# Shaping a nanobody against an HdeA/HdeB family protein

A phenylalanine on one of the target's helices gives this site its most distinctive feature: an aromatic ring within a binder's reach, among aliphatic and charged side chains. The target is an HdeA/HdeB family protein from Alphaproteobacteria, possibly a single domain of it. All structures and shifts in binding described here come from prediction, not experiment.

Target sequence: MMLKNSIKSTACAALFVLPTFAVADDSAEQLVQDALPVMHYTCASIAEEADGDEEFVVAVVGKMTALSLYNRQINIEDHAATDEEKAQLREAFIAALSEGCAADKNALLGGVVDNAVKSTLGL

Starting nanobody: QLQLVESGGGLVQAGGSMRLSCAASRNIASYEAGWHRQAPGKQRELVAKIFVVGTSYADSVKGRFTISRDNTKNTVYLQMNSLKVEDTAVYYCAAGSILSPKEYWGQGTQVTVSS

The predicted pose of the binder on its target:
Amino acid sequence: MMLKNSIKSTACAALFVLPTFAVADDSAEQLVQDALPVMHYTCASIAEEADGDEEFVVAVVGKMTALSLYNRQINIEDHAATDEEKAQLREAFIAALSEGCAADKNALLGGVVDNAVKSTLGL
Amino acid sequence: QLQLVESGGGLVQAGGSMRLSCAASRNIASYEAGWHRQAPGKQRELVAKIFVVGTSYADSVKGRFTISRDNTKNTVYLQMNSLKVEDTAVYYCAAGSILSPKEYWGQGTQVTVSS
Repeated sequence: MMLKNSIKSTACAALFVLPTFAVADDSAEQLVQDALPVMHYTCASIAEEADGDEEFVVAVVGKMTALSLYNRQINIEDHAATDEEKAQLREAFIAALSEGCAADKNALLGGVVDNAVKSTLGL
Repeated sequence: QLQLVESGGGLVQAGGSMRLSCAASRNIASYEAGWHRQAPGKQRELVAKIFVVGTSYADSVKGRFTISRDNTKNTVYLQMNSLKVEDTAVYYCAAGSILSPKEYWGQGTQVTVSS
């Protein structure tokens, strides 16, 4: 028998299980686990570590971007559905990253990425 | 270099079910990924996509197909239920970063639905 006093820690302790079968999405945990090893990079230190390896930078920034999108619950397709719209968004996003890093090379890259998500997706 | 390898295709009776898998050579949790298909004599068409947030489906497969991923296995899935003869096609996995116009494709897996 499933217990339905799931919401009560009220006195405050209760077994909390259902108002819904809202299972926490493993996507959030995996996105965090993927981003943790790279959250220490600054704009300067990622440039030095990459040493011209663009695929490495795309991968690192991609992990930070995915976490930012997830935390803000942004579906890219709501903002850019066509290939042309996606290309324009990509250009704007990269420009925002470049501007943020140019303004302070010692900034944490994850913060610059989150600001770029915010500025290019209007949130 | 990202490599994608599809598996799970084959012959299935109409009304049946089949799951396709797309194994990536490295982590693609931050990528957009999807399935496309190409039937004989037709153009390749998008079937399903999975984003960091959200999914989308072609109208012809809504309610029958489900895209999902297991990022711990670097794998994207397409669960196909209530299969129709019209679903017969080569199914391709594709993936890419939203930060790059580069798109990576698998070699495809044949799905044949018999009546």

Numbering runs sequentially along each chain, without an antibody scheme. At the start, the binder's CDR3 rests L99 against that phenylalanine, target F93. CDR2 lies along the target from A66 to E77, and CDR1 hydrogen-bonds to target D34. Each candidate is built on the current lead, the best design so far.

## F51L/V53E

The CDR2 pair F51L/V53E is expected to hurt binding. Leucine still touches target E77, and binder K49 gains a salt bridge to it. Glutamate keeps the backbone hydrogen bond to target N75 but loses valine's packing against Y70. A charge may suit this partly nonpolar patch poorly, though either change could be responsible. The starting design stays.

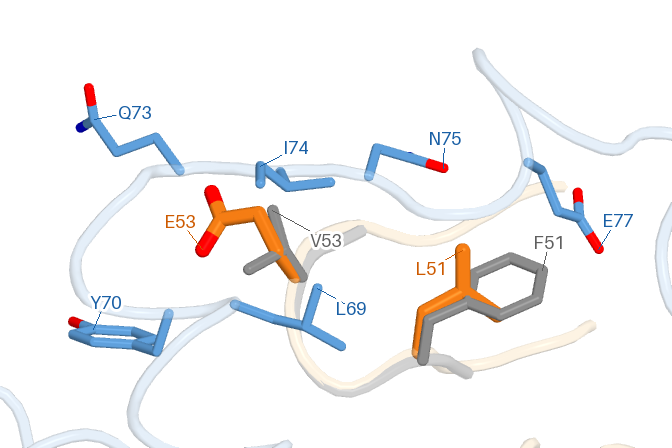
V53E and F51L near target Y70, N75 and E77, with old side chains gray, new ones orange and target residues blue. These views use one predicted model apiece and draw its polar contacts as dashes; the discussion ignores those that don't recur across predictions.

## F51Q/V53Q/S100Q

With F51Q/V53Q/S100Q, the changes are expected to hurt badly and are dropped. Glutamines replace two hydrophobic CDR2 contacts and a CDR3 serine that only grazes target R90. No reliable complex emerges, so lost nonpolar packing is only a possible cause.

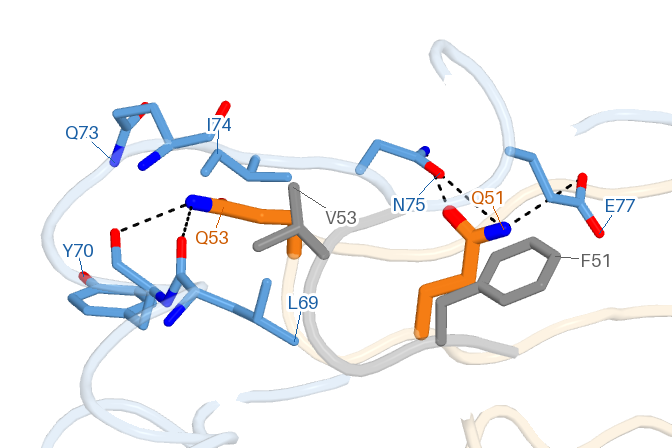
V53Q and F51Q beside target L69, Y70, I74 and E77.

## N27S/G54N/S97N

N27S/G54N/S97N, one change in each CDR, is expected to help and becomes the current lead. Serine preserves the hydrogen bond to target D34. Binder N54 packs against target N75, which glycine hardly reached, and N97 turns a glancing touch on target V58 into packing and a hydrogen bond to its backbone.

Elsewhere, binder S30 meets target K63 and K49 pairs with target E77, although binder E32 also nears that acid. Binder F51 leaves E77 and lies on target L69 and I76, while V53 loses target Q73 and I74. The asparagines' extra reach plausibly contributes, but neither is tested alone.

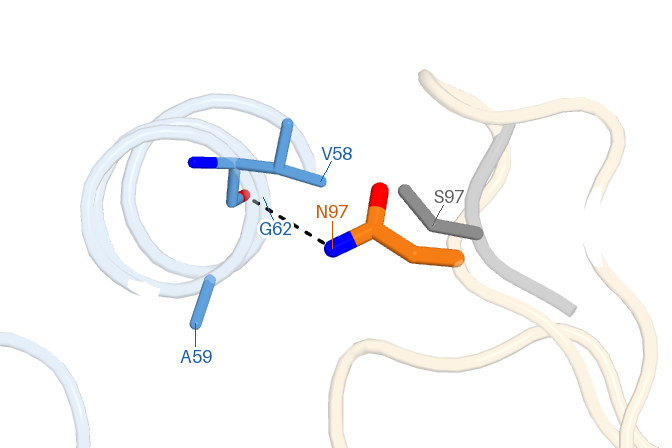
S97N beside target V58, A59 and G62.

## F51I/S100W

F51I/S100W is expected to hurt greatly, so the current lead holds. It removes the binder's ring from target L69 and I76 and puts a bulky indole where serine skims target V58 and R90. Crowding is conceivable, but the binder's placement is too uncertain to tell.

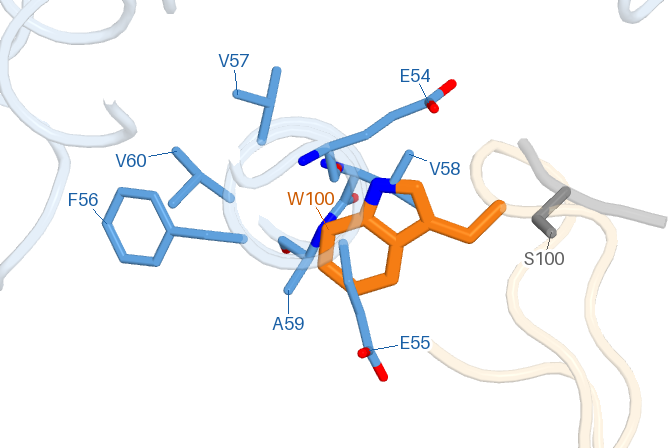
S100W laid onto the earlier design's pose, with target E55, V58 and A59.

## R26S/S30T/L99F

The candidate R26S/S30T/L99F is expected to hurt severely and is set aside. In the current lead, R26 forms a salt bridge with target E55, S30 meets target K63, and L99 fits against target V61 and F93. Losing the charge or enlarging either contact could be costly, and no dependable structure separates these possibilities.

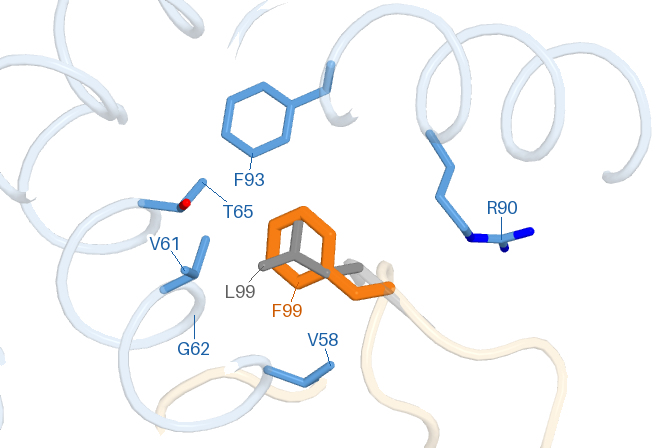
L99F among target V58, V61, T65 and F93.

## S30G/Y104I

Together, S30G/Y104I are expected to hurt a great deal, and neither is kept. Glycine gives up most of serine's contact with target K63. In CDR3, isoleucine cannot supply tyrosine's hydrogen bond to target E55. The binder shifts and loses its bond to target D34, and new contacts, including a salt bridge from R26 to target D53, apparently fail to compensate.

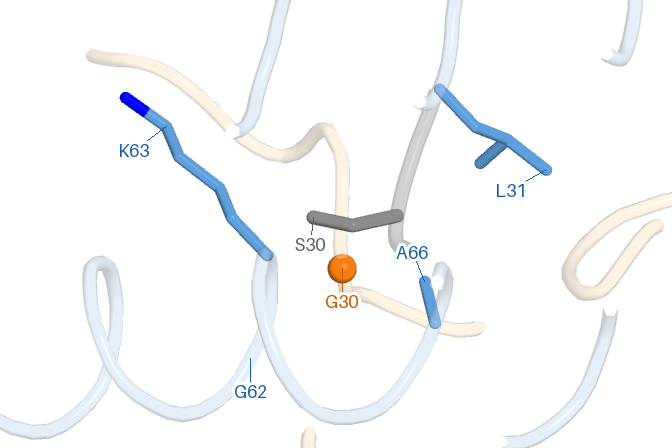
S30G near target G62, K63 and A66.

## V53I/I98M/L99S

V53I/I98M/L99S is expected to hurt and is not carried forward. Isoleucine touches target Y70 as valine does. Methionine retains the backbone bond to target R90 and adds packing against I76, L89 and F93. Binder S99, however, keeps target F93 but loses V61, suggesting that extra contact next door may not replace leucine's fit.

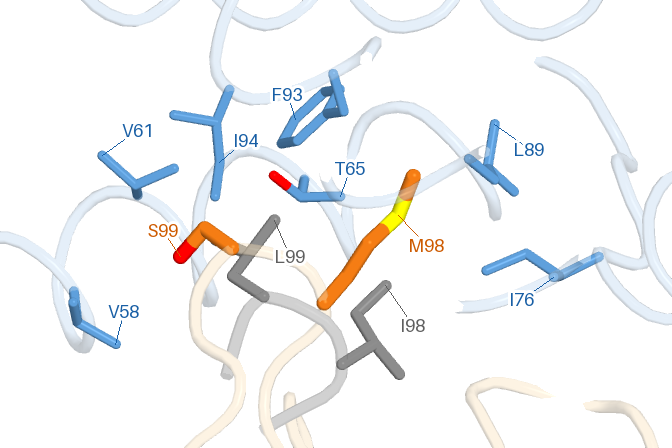
L99S and I98M with target V61, I76, L89 and F93.

## S27K/V53G

The pair S27K/V53G is expected to help, and both changes enter the current lead. Lysine turns the hydrogen bond with target D34 into a salt bridge. Glycine gives up packing against target Y70, and binder Y104 loses its bond to target E55. Charge pairing or a more flexible CDR2 backbone may outweigh those losses.

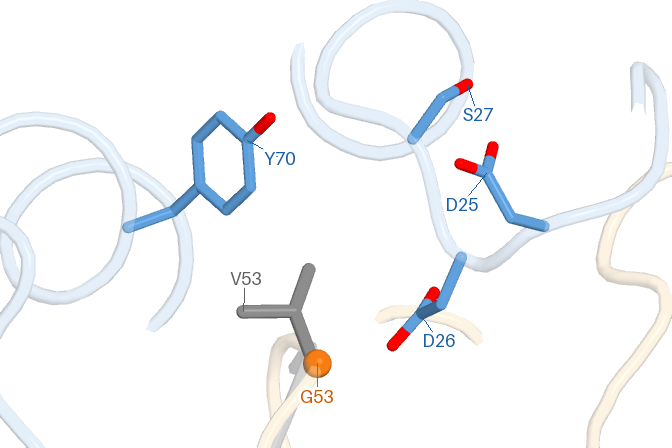
V53G near target D25, D26, S27 and Y70.

## S30D/F51V/L99Y

S30D/F51V/L99Y is expected to hurt sharply and is discarded. It places an acid at the contact with target K63, shrinks the side chain on target L69 and I76, and substitutes a phenol for the leucine against target V61, G62 and F93. Poorer hydrophobic fit seems plausible, though no trustworthy arrangement is predicted.

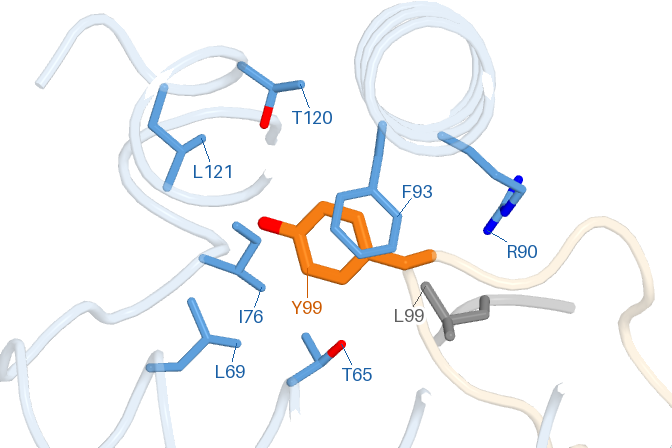
L99Y with target T65, L69, R90 and F93.

## K27N/F51L/N54G

Combining K27N/F51L/N54G is expected to hurt considerably, leaving the current lead in place. The binder gives up the charge paired with target D34, the ring on L69 and I76, and the side chain against N75. It cannot be placed with confidence, so each loss's share is unknown.

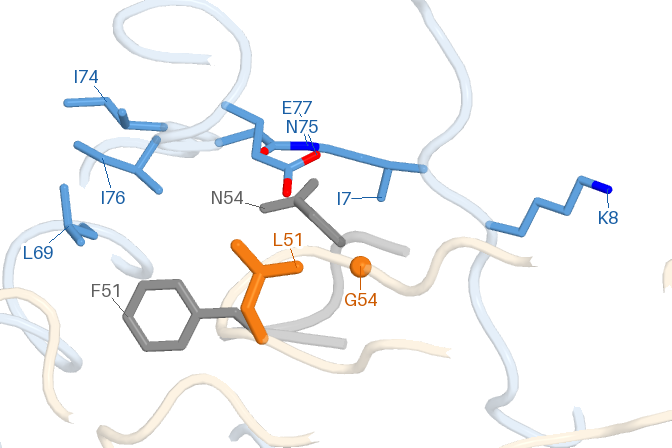
F51L and N54G near target L69, N75 and I76.

## K27S/Y31D/V52L

K27S/Y31D/V52L is expected to help and takes over as the current lead. Where binder V52 touches only target A66, the longer leucine reaches L31, A66, L69 and Y70, a largely nonpolar patch. Binder position 27 returns from a salt bridge to a hydrogen bond with target D34, and position 31 has no stable contact before or after. Fuller packing by leucine is an attractive explanation, although the changes are not separated.

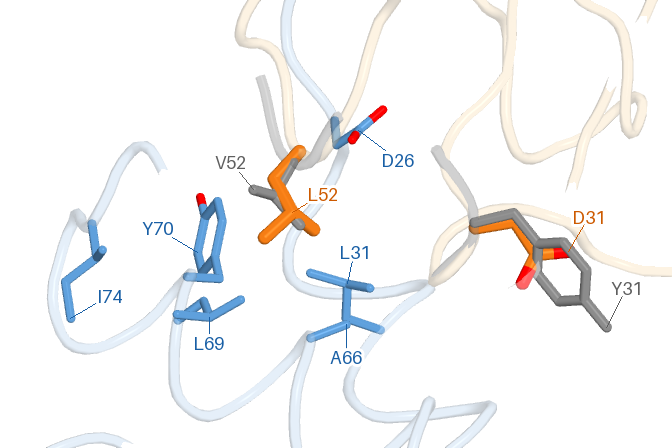
V52L and Y31D with target L31, A66, L69 and Y70.

## A29H/G53N

A29H/G53N is expected to make little difference, and the current lead stays. Histidine rests on target Q30 as alanine does, while asparagine merely brushes target D25, S27 and Y70. The binder's framework residue N71 trades target Q30 for D26, so little new packing appears overall.

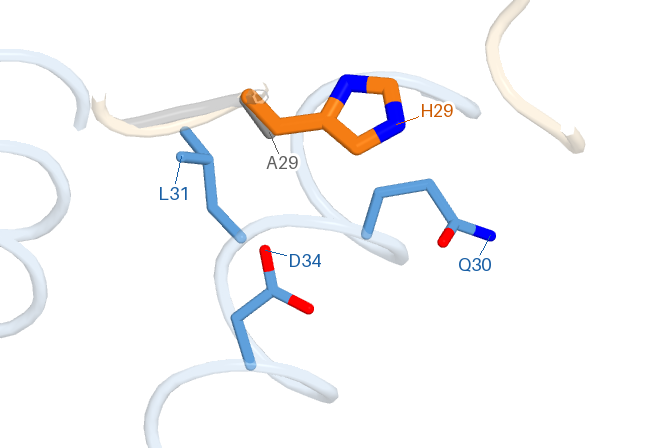
A29H beside target Q30, L31 and D34.

## S27Y/A29M/L52W

The three enlargements S27Y/A29M/L52W are expected to hurt heavily and are dropped. The smaller originals meet target D34, Q30 and the patch around A66, respectively. The added bulk may not fit, but there is no credible complex to show where.

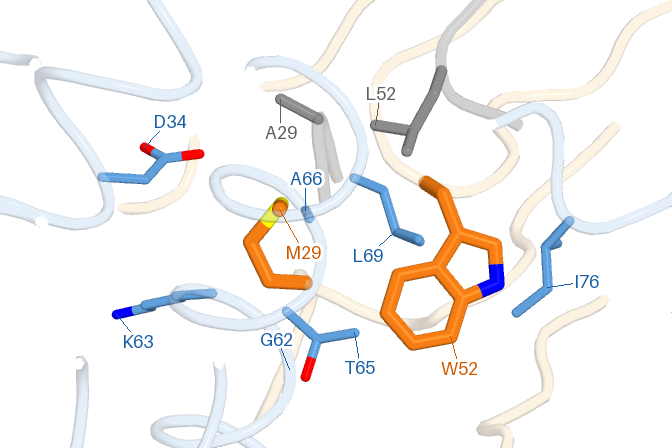
L52W and A29M with target D34, A66 and L69.

## S27Q/L52E

S27Q/L52E is expected to hurt markedly, so neither change survives. Glutamine still touches target D34 but moves its hydrogen bond to Q30. Glutamate keeps target L31 and Y70, even bonding to the latter's backbone, yet loses A66 and L69. Stripping water from a carboxylate in this nonpolar patch is probably costly.

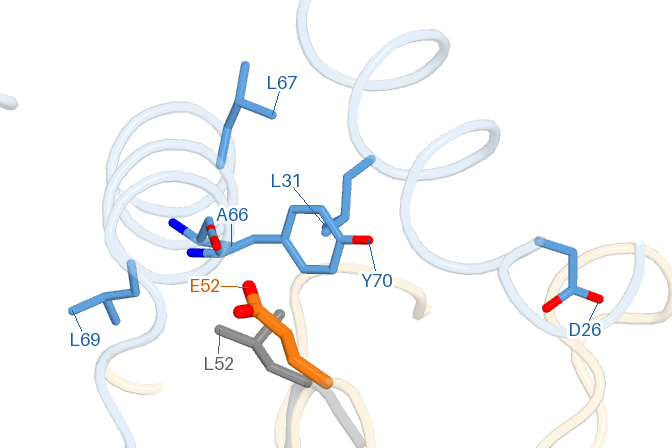
L52E among target L31, A66, L69 and Y70.

## K49Y/L52Y/L99N

With K49Y/L52Y/L99N, the changes are expected to hurt substantially, and the current lead stands. The binder adopts a different pose. Y49 touches target E77 without lysine's salt bridge, Y52 exchanges target L69 and Y70 for Q30 and a hydrogen bond to D34, and N99 bonds to target T65 but loses V61. The new hydrogen bonds seem a poor trade for charge pairing and nonpolar packing.

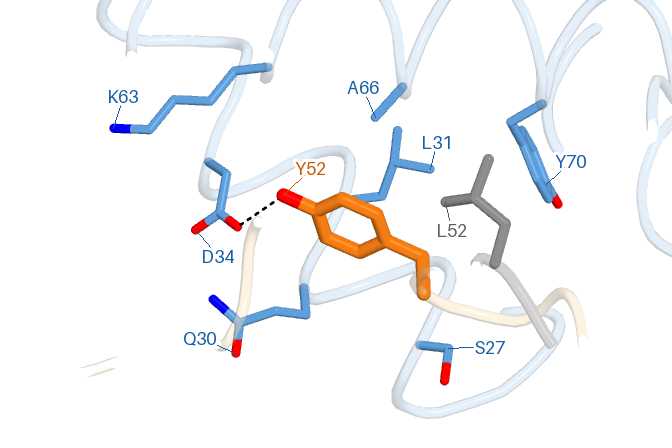
L52Y near target Q30, L31, D34 and A66.

## S27N/G53V/N54G

Restoring three starting residues through S27N/G53V/N54G is expected to hurt strongly and is not adopted. Asparagine keeps the bond to target D34 and adds Q30, valine regains target Y70, and glycine nearly loses target N75. That loss may matter, but the contacts do not explain so large a setback.

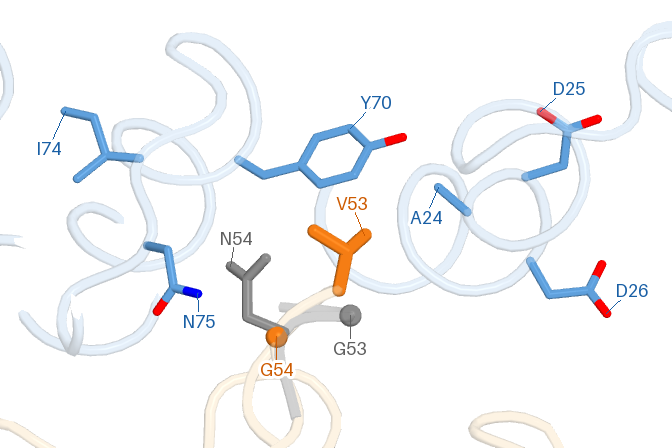
G53V and N54G beside target Y70, I74 and N75.

## The resulting design

The best design is the candidate produced by K27S/Y31D/V52L. Relative to the start it carries N27S/Y31D/V52L/V53G/G54N/S97N, and it is predicted to bind far better, with a confidently modelled interface.

Final sequence: QLQLVESGGGLVQAGGSMRLSCAASRSIASDEAGWHRQAPGKQRELVAKIFLGNTSYADSVKGRFTISRDNTKNTVYLQMNSLKVEDTAVYYCAAGNILSPKEYWGQGTQVTVSS

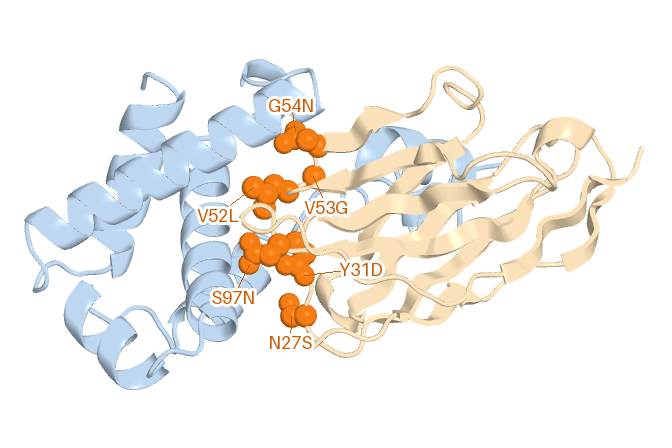
The final complex, with the target pale blue, the binder pale orange and side chains that differ from the start as orange spheres.

## What this target wants

The predictions favor hydrophobic side chains of particular sizes: binder L52 on target L31, A66, L69 and Y70, binder F51 on target L69 and I76, and binder L99 on target V61 and F93. Every candidate replacing one of these fares worse, though always with other changes alongside.

Around them, the favored binder is mostly polar. S27 hydrogen-bonds to target D34, S30 meets target K63, K49 pairs with target E77, and N54 rests on target N75 beside a flexible G53. In CDR3, N97 bonds to the backbone of target V58, I98 makes a backbone bond with target R90, and Y104 bonds to target E55.

The modelled outcomes argue against aromatic or acidic residues at binder position 52, aromatic or small polar residues at 99, and loss of the ring at 51. They favor a close nonpolar fit at these positions, which added contacts elsewhere do not appear to replace.